The target is a STAS/SEC14 domain-containing protein from Moritella.

Target sequence: MITIINLSEANLFINLSKTITHSDYENVLEPVINDILKQHSQINVCVIFADDFSGLEFHALIDDAMMGIKYWQYWHKIALVSEPKWLHSIATAIEAINPITVETFSTILQAELWFNEEEYF

Starting nanobody, numbered sequentially along the chain: QVQLQESGGGLVQAGGSLRLTCALSERISSVSILGWFRQPPGKEREFVASLSVRDGDTHYTDSVKGRFTISRDNAENTLYLQMNSLKTEDTAVYYCAAIRDGGVLAMFGGVYWGQGTQVTVSS

In silico complex, binder last:
């Protein structure tokens, strides 16, 4: 299940719980992304992992990959909060292959502060 | 960084067979999911088949079940797609894909794509 926790300007906060489904992408995530893109050219996404998060069902796996094809140019800062242990090395690998900045945090507040930091130079 | 190179595409008559090959620049064990996608003329890229590296589970889009087989060779760092009983609607550019994160972060750039190989099925 994907739940929208908060949205402020282009800062999107989503919670992942249980198994992620095709409906989560089609009916929850993609509509909100499209609404943000009406007013913004970049999106910051904070992904919060609930304790009961168990992964993606098969069709959601494909939806996630297709979202990458469709929206790759709009991602800016990606914050991971309470990510499963098995995701740590994968988050590092994504940074190495993508201009997108990915960071991990212990709290949502830390992620929010990071989203609002001014870029130097 | 995982680099992917497809080969084995070409022109084939309907009812014929082709075997697509995808060479990976890293060991297959370094990724979670391997897959094949295709882009038919004038259409969006669509899923064809996937293979879970850890448990070997395979998944297919309905239109290719029983005709296509995804497989791998760990020693050669190679993914295959055996395409049998080809139909004209199978005409597309075929892309190899690798997903390192089990799909959860693929939307943020966790999918590695090949350049594609053309498959054309004539009637």
């Amino acid at each position: 299940m994907i739940t929208i926790i908060n949205l402020s300007e282009a800062n999107l906060f989503i919670n992942l719980s249980k198994t992620i489904t095709h409906s989560d992408y089609e009916n929850v995530l993609e509509p909100v992304i499209n609404d943000i893109l009406k007013q913004h050219s970049q999106i910051n996404v904070c992904v919060i992992f609930a304790d009961d998060f168990s992964g993606l069902e098969f069709h959601a796996l494909i939806d996630d990959a297709m979202m990458g094809i469709k929206y790759w140019q709009y991602w800016h800062k990606i914050a991971l909060v309470s990510e499963p242990k098995w995701l740590h090395s994968i988050a590092t690998a994504i940074e190495a292959i993508n201009p997108i900045t990915v960071e991990t945090f212990s709290t949502i507040l830390q992620a929010e502060l990071w989203f609002n930091e001014e870029e130097y130079f | 960084q995982v680099q992917l190179q497809e080969s084995g595409g070409g022109l084939v008559q309907a009812g014929g067979s082709l075997r697509l090959t995808c060479a990976l620049s890293e060991r297959i064990s370094s990724v979670s999911i391997l897959g094949w996608f295709r882009q038919p003329p004038g259409k969006e890229r669509e899923f064809v088949a996937s293979l879970s590296v850890r448990d070997g589970d395979t998944h297919y889009t309905d239109s290719v079940k029983g005709r296509f087989t995804i497989s791998r060779d760990n020693a050669e760092n190679t993914l295959y797609l055996q395409m049998n009983s080809l139909k004209t609607e199978d005409t597309a550019v075929y892309y190899c894909a690798a997903i390192r994160d089990g799909g959860v972060l693929a939307m943020f750039g966790g999918v590695y794509w090949g350049q594609g190989t053309q498959v054309t099925v004539s009637s």

The structures here are computed rather than measured, so every effect on binding is a prediction.

## Arg100 and Gly110

Neither Arg100 nor Gly110, in the binder's CDR3 loop, holds a steady contact with the target. What does R100N/G110P do?

The pair is predicted to diminish binding. Pro110 meets target Ile97 and Asn100 grazes it, but binder Arg45 loses target Ile69. Proline may constrain the loop unfavorably, though either mutation could be responsible.

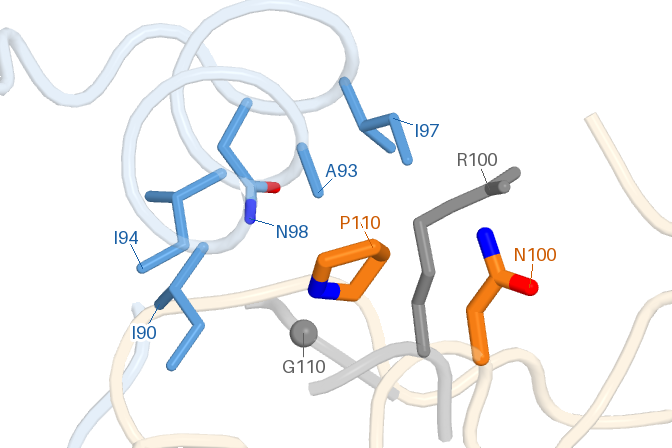
R100N/G110P near target Ile94 and Ile97, with old side chains gray, new ones orange and target residues blue. Throughout, dashed lines are the polar contacts of just the one model drawn; the description keeps to bonds found in a majority of the models.

## Tryptophan at 108

Phe108 in CDR3 nestles among target Val45, Val47, Trp75 and Ile78. How does a larger ring, F108W, fare there?

It is predicted to diminish binding sharply, and the mutant has no reliable pose. Tryptophan may be too bulky for this hydrophobic pocket.

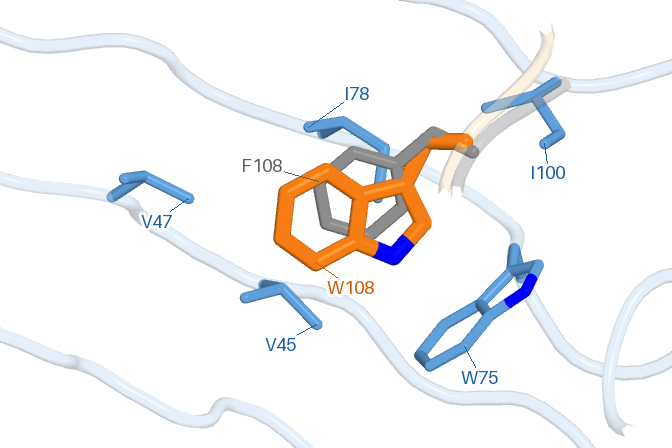
F108W among target Val45, Val47, Trp75 and Ile78.

## Leucine at 109

Next door, binder Gly109 only brushes target Ile97. What happens when G109L supplies a side chain?

Predicted binding diminishes. Leu109 reaches target Ile94, but binder Leu105 loses that same residue, so the new contact seems merely to displace an old one.

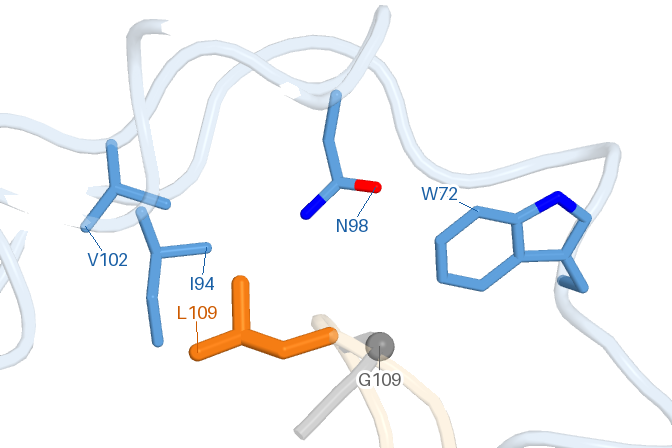
G109L near target Trp72, Ile94 and Asn98.

## Leucine at 108

Return to binder Phe108, against target Val45, Val47, Trp75 and Ile78. What comes of F108L, which keeps a hydrophobic side chain but drops the ring?

This mutation is predicted to diminish binding greatly. No dependable pose emerges, suggesting that the pocket needs shape as well as hydrophobicity.

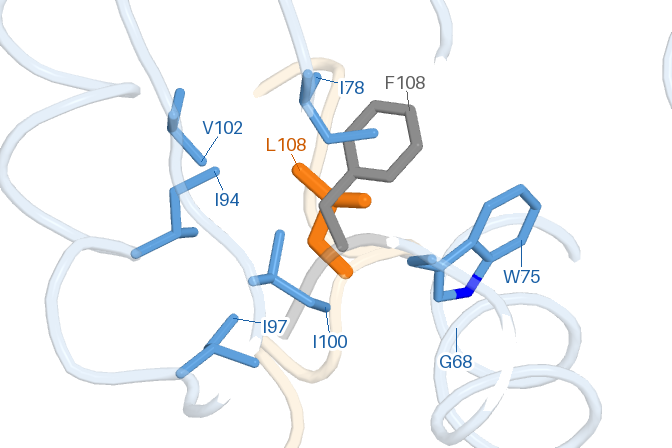
F108L near target Trp75, Ile78 and Ile94.

## Asparagine at 103

Gly103 in CDR3 lightly touches target Leu56, Leu61 and Asp64. Which way does G103N take us?

It is predicted to boost binding, and this mutant becomes the working design. Asn103 rests on target Ala93, while target Ile94 gains a contact with binder Phe108 and a backbone hydrogen bond with binder Gly110. Binder Phe37, Phe47 and Leu105 give up target Ile62, Phe58 and Leu80, respectively. Replacing flexible glycine probably reseats the loop more favorably.

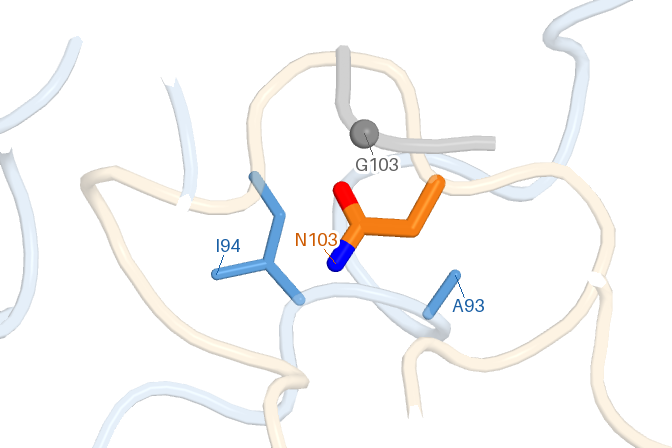
G103N beside target Ala93 and Ile94, with the old binder laid onto the new pose.

## Valine at 105

Binder Leu105 now lies against target Val47 and Ile90. What if L105V shortens it?

Binding is predicted to diminish. Val105 only skims target Phe49, Asp64 and Ile94, binder Val104 loses target Leu87, and binder Gly110 loses its hydrogen bond. Valine may lack the necessary reach.

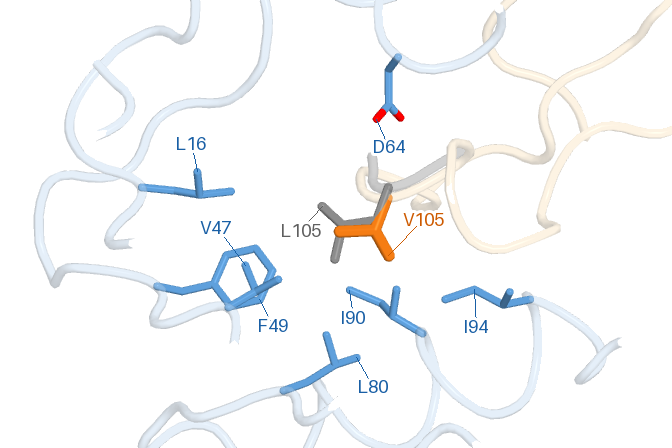
L105V near target Val47, Phe49 and Ile90.

## Tyrosine at 109

In the working design, Gly109 grazes target Ile94. What would you expect from G109Y?

The prediction is for greatly diminished binding. Tyr109 contacts target Ile94, but the pose shifts, breaking the hydrogen bonds from binder Gly110 to target Ile94 and from binder Tyr112 to target Glu95. Since leucine also fares poorly, this position probably needs glycine's smallness or flexibility.

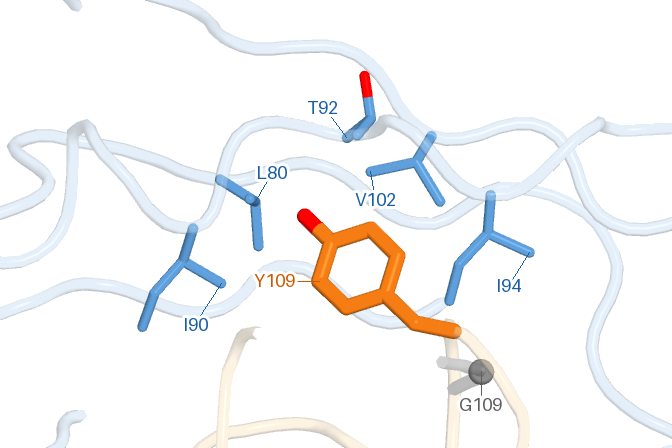
G109Y near target Ile90, Thr92 and Ile94.

## Serine at 106

Binder Ala106 sits against target Asp64 and Ala65, its backbone hydrogen-bonded to Asp64. Does the hydroxyl added by A106S matter?

Yes, it is predicted to diminish binding. Ser106 keeps the backbone bond but loses the packing, and binder Gly110 and Tyr112 lose their hydrogen bonds. A plain methyl group seems better suited to this helix surface.

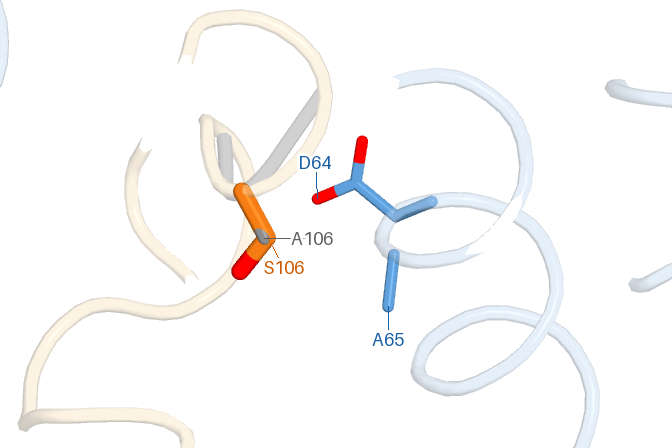
A106S beside target Asp64 and Ala65.

## Tryptophan at 33

Over in CDR1, binder Ile33 touches target Phe58 and Leu61. How does the bulkier I33W compare?

Predicted binding is essentially unchanged, so Ile33 stays. Trp33 adds target Ile62 to those contacts while binder Ala106 loses target Ala65, and the two effects may cancel.

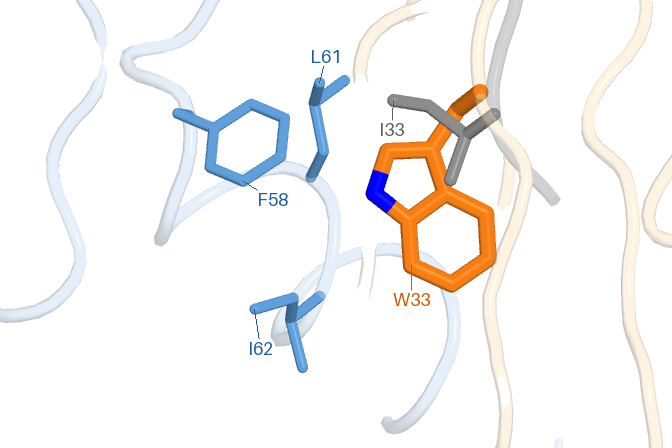
I33W beside target Phe58, Leu61 and Ile62.

## Leucine at 108, with Asn103

With Asn103 in place, binder Phe108 touches target Ile94 as well as Val45, Val47, Trp75 and Ile78. Does F108L behave differently in this setting?

No, it is again predicted to diminish binding sharply. Leu108 retains only target Trp75 and Ile78, and the pose shifts. Leucine apparently cannot span the pocket to the valines on the target's strand.

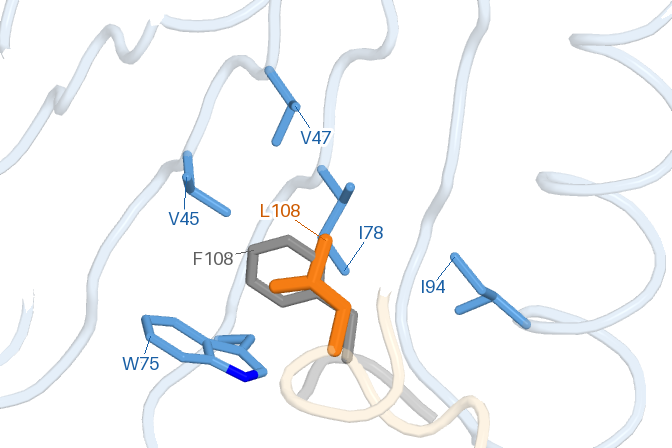
F108L among target Val45, Val47, Trp75, Ile78 and Ile94.

## Phenylalanine at 105

Binder Leu105 still contacts target Val47 and Ile90. What follows from enlarging it with L105F?

Predicted binding diminishes steeply. Phe105 keeps target Ile90 and trades Val47 for Leu16 and Phe49, while binder Gly110 loses its bond to target Ile94. The rigid ring may nudge the loop out of place.

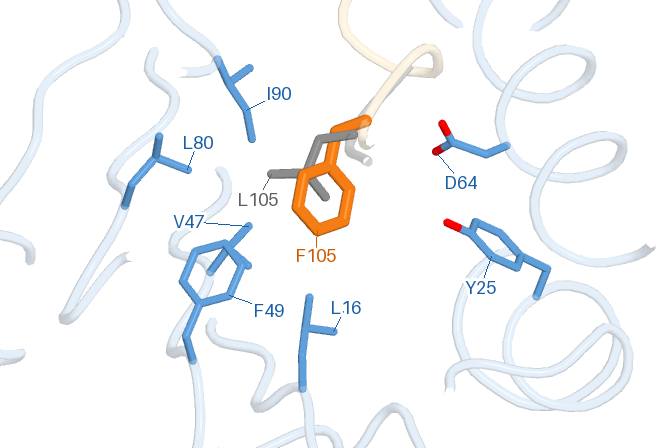
L105F near target Leu16, Val47, Phe49 and Ile90.

## His59 and Leu105

Binder His59, in CDR2, leans on target Phe58, and binder Leu105 on target Val47 and Ile90. What do you make of H59V/L105E?

Together they are predicted to boost binding greatly, and both enter the working design. Val59 covers target Phe58, His59 and Ile62, and Glu105 lies along target Ile90 and Ile94. Binder Asp57 gains target Phe58, binder Asn103 gains target Phe53, and binder Asp101 hydrogen-bonds to target Ser89, although binder Gly110 and Tyr112 lose their bonds.

Valine plausibly suits this largely hydrophobic helix face. The contacts do not explain how glutamate's charge is accommodated, and neither mutation can be credited alone.

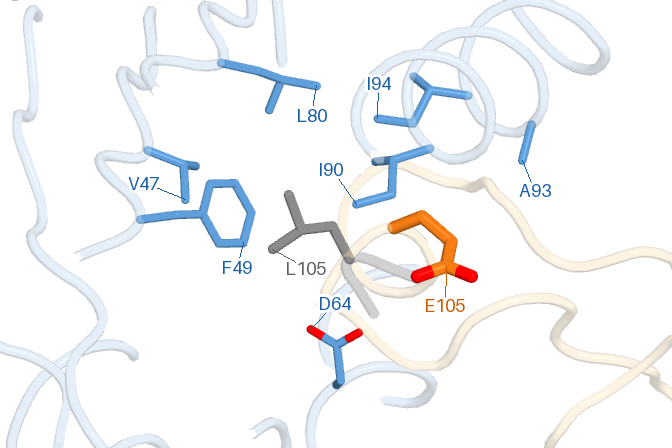
L105E near target Val47, Ile90 and Ile94.

## Phenylalanine at 107

Binder Met107 fits against target Leu29, Asp64 and Met67, with backbone hydrogen bonds to target Asp64 and Trp75. How does the site respond to M107F?

Binding is predicted to diminish markedly. Phe107 reaches additional target residues, including Tyr25 and Ile33, but loses the packing and the backbone-to-backbone bond with Asp64. Flexible methionine may let side chain and backbone fit at once.

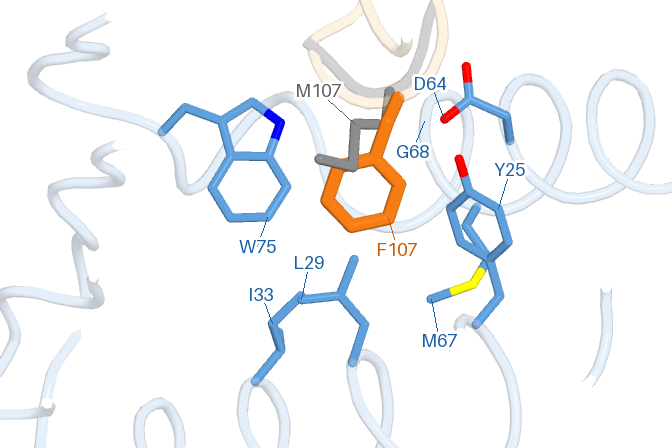
M107F near target Tyr25, Leu29, Asp64 and Trp75.

## Tryptophan at 112

Tyr112 in CDR3 now makes only glancing contact with target Ala93. What does Y112W change?

It is predicted to diminish binding. Trp112 has no lasting contact with the target, though so small a loss does not clearly explain the result.

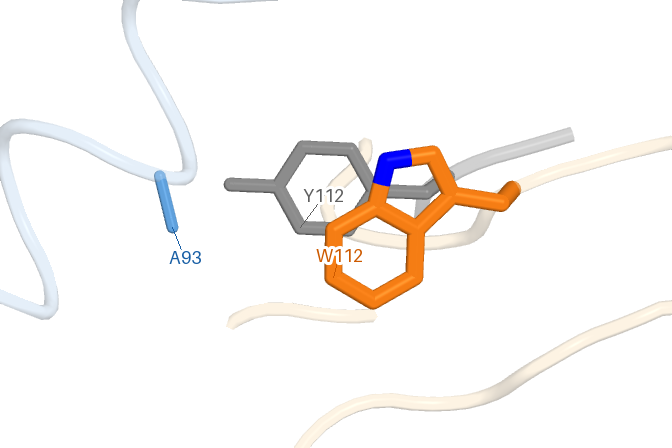
Y112W near target Ala93.

## Phenylalanine at 50

Binder Ser50, in CDR2, abuts target Phe58. What happens when S50F puts a ring there?

Predicted binding gets a boost, and Phe50 joins the working design. It spans target Phe58, Leu61 and Ile62, and binder Phe37 gains target Ala65. Covering this hydrophobic patch probably outweighs the losses in CDR3, which include Ala106's backbone bond to target Asp64.

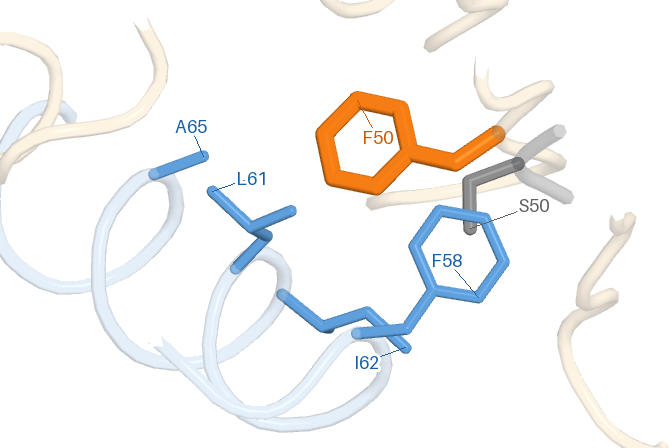
S50F beside target Phe58, Leu61 and Ile62.

## Isoleucine at 108

Binder Phe108 remains among target Val45, Val47, Trp75, Ile78 and Ile94. Isoleucine branches closer to the backbone than leucine does, so how does F108I fare?

It is predicted to diminish binding severely. The mutant cannot be placed with confidence, which again suggests a pocket suited to a flat phenyl ring.

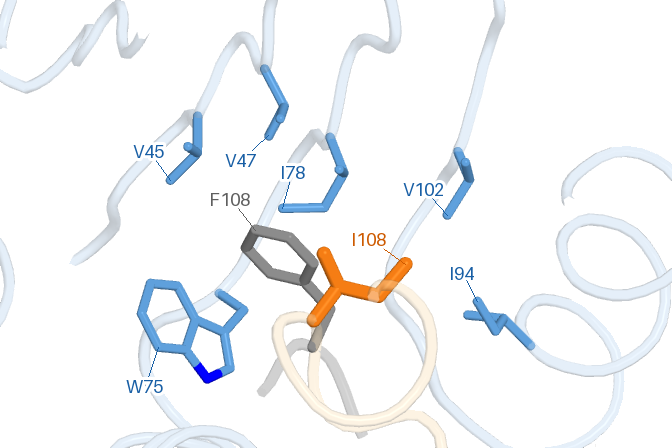
F108I among target Val45, Val47, Trp75 and Ile78.

## Val104 and Phe108

Binder Val104 contacts target Leu16, Phe49 and Leu56, while binder Phe108 occupies its pocket by target Trp75. What if V104T/F108Y gives each a hydroxyl?

Greatly diminished binding is predicted, with no trustworthy pose. Burying polar groups in these hydrophobic sites is probably costly, but the two effects cannot be separated.

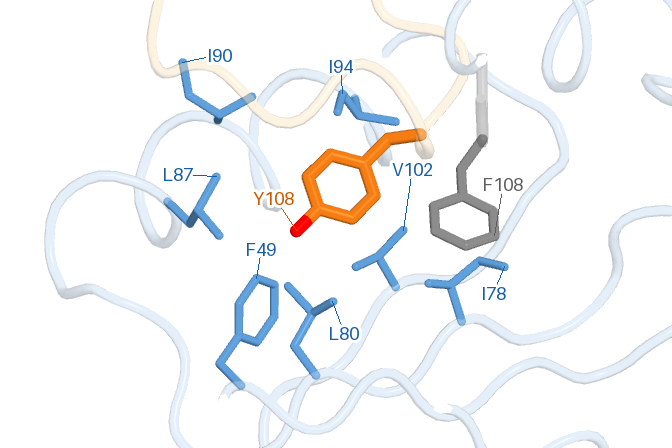
F108Y near target Phe49, Ile78 and Ile94.

## Isoleucine at 59

Binder Val59 meets target Phe58, His59 and Ile62. Does the extra carbon of V59I make a difference?

Predicted binding stays about level, and Val59 is kept. Ile59 touches the same residues, so the added carbon seems to contribute little.

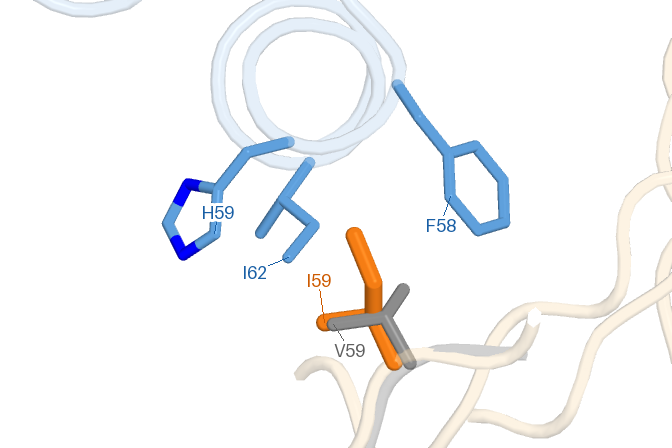
V59I beside target Phe58, His59 and Ile62.

## What this target wants

The best design overall carries S50F/H59V/G103N/L105E, which together are predicted to boost binding greatly over the start.

Final sequence: QVQLQESGGGLVQAGGSLRLTCALSERISSVSILGWFRQPPGKEREFVAFLSVRDGDTVYTDSVKGRFTISRDNAENTLYLQMNSLKTEDTAVYYCAAIRDGNVEAMFGGVYWGQGTQVTVSS

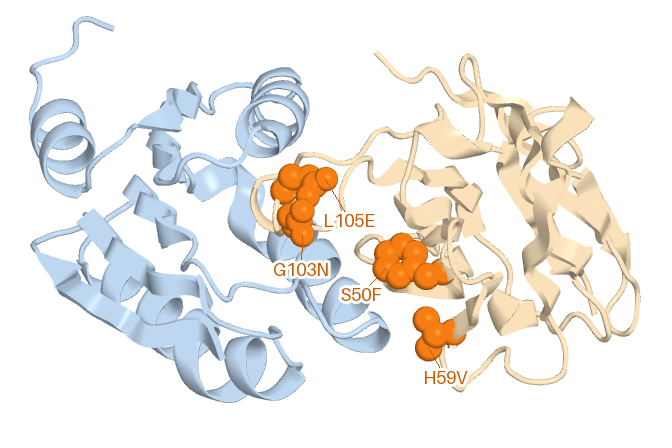
The whole final complex, with the target pale blue, the binder pale orange and the side chains of S50F/H59V/G103N/L105E as orange spheres.

The predictions favor a closely fitted CDR3. Binder Phe108 fills the pocket around target Val47 and Trp75, supported by flexible Met107, small Ala106 and hydrophobic Val104, with glycine kept at 109 and tyrosine at 112. Asparagine is preferred to glycine at 103, while Glu105 has support only in company with Val59.

They also favor hydrophobic cover for target Phe58, Leu61 and Ile62, supplied by phenylalanine at binder position 50, valine or isoleucine at 59, and isoleucine or tryptophan at 33. The binder's framework residues Phe37, Arg45, Phe47 and Trp113 extend the contact along that helix.

The predictions argue against larger or aliphatic replacements at binder position 108, bulk at 109, phenylalanine at 105 or 107, valine at 105 and serine at 106. On this target, a new contact seems worthwhile only if CDR3 stays well seated.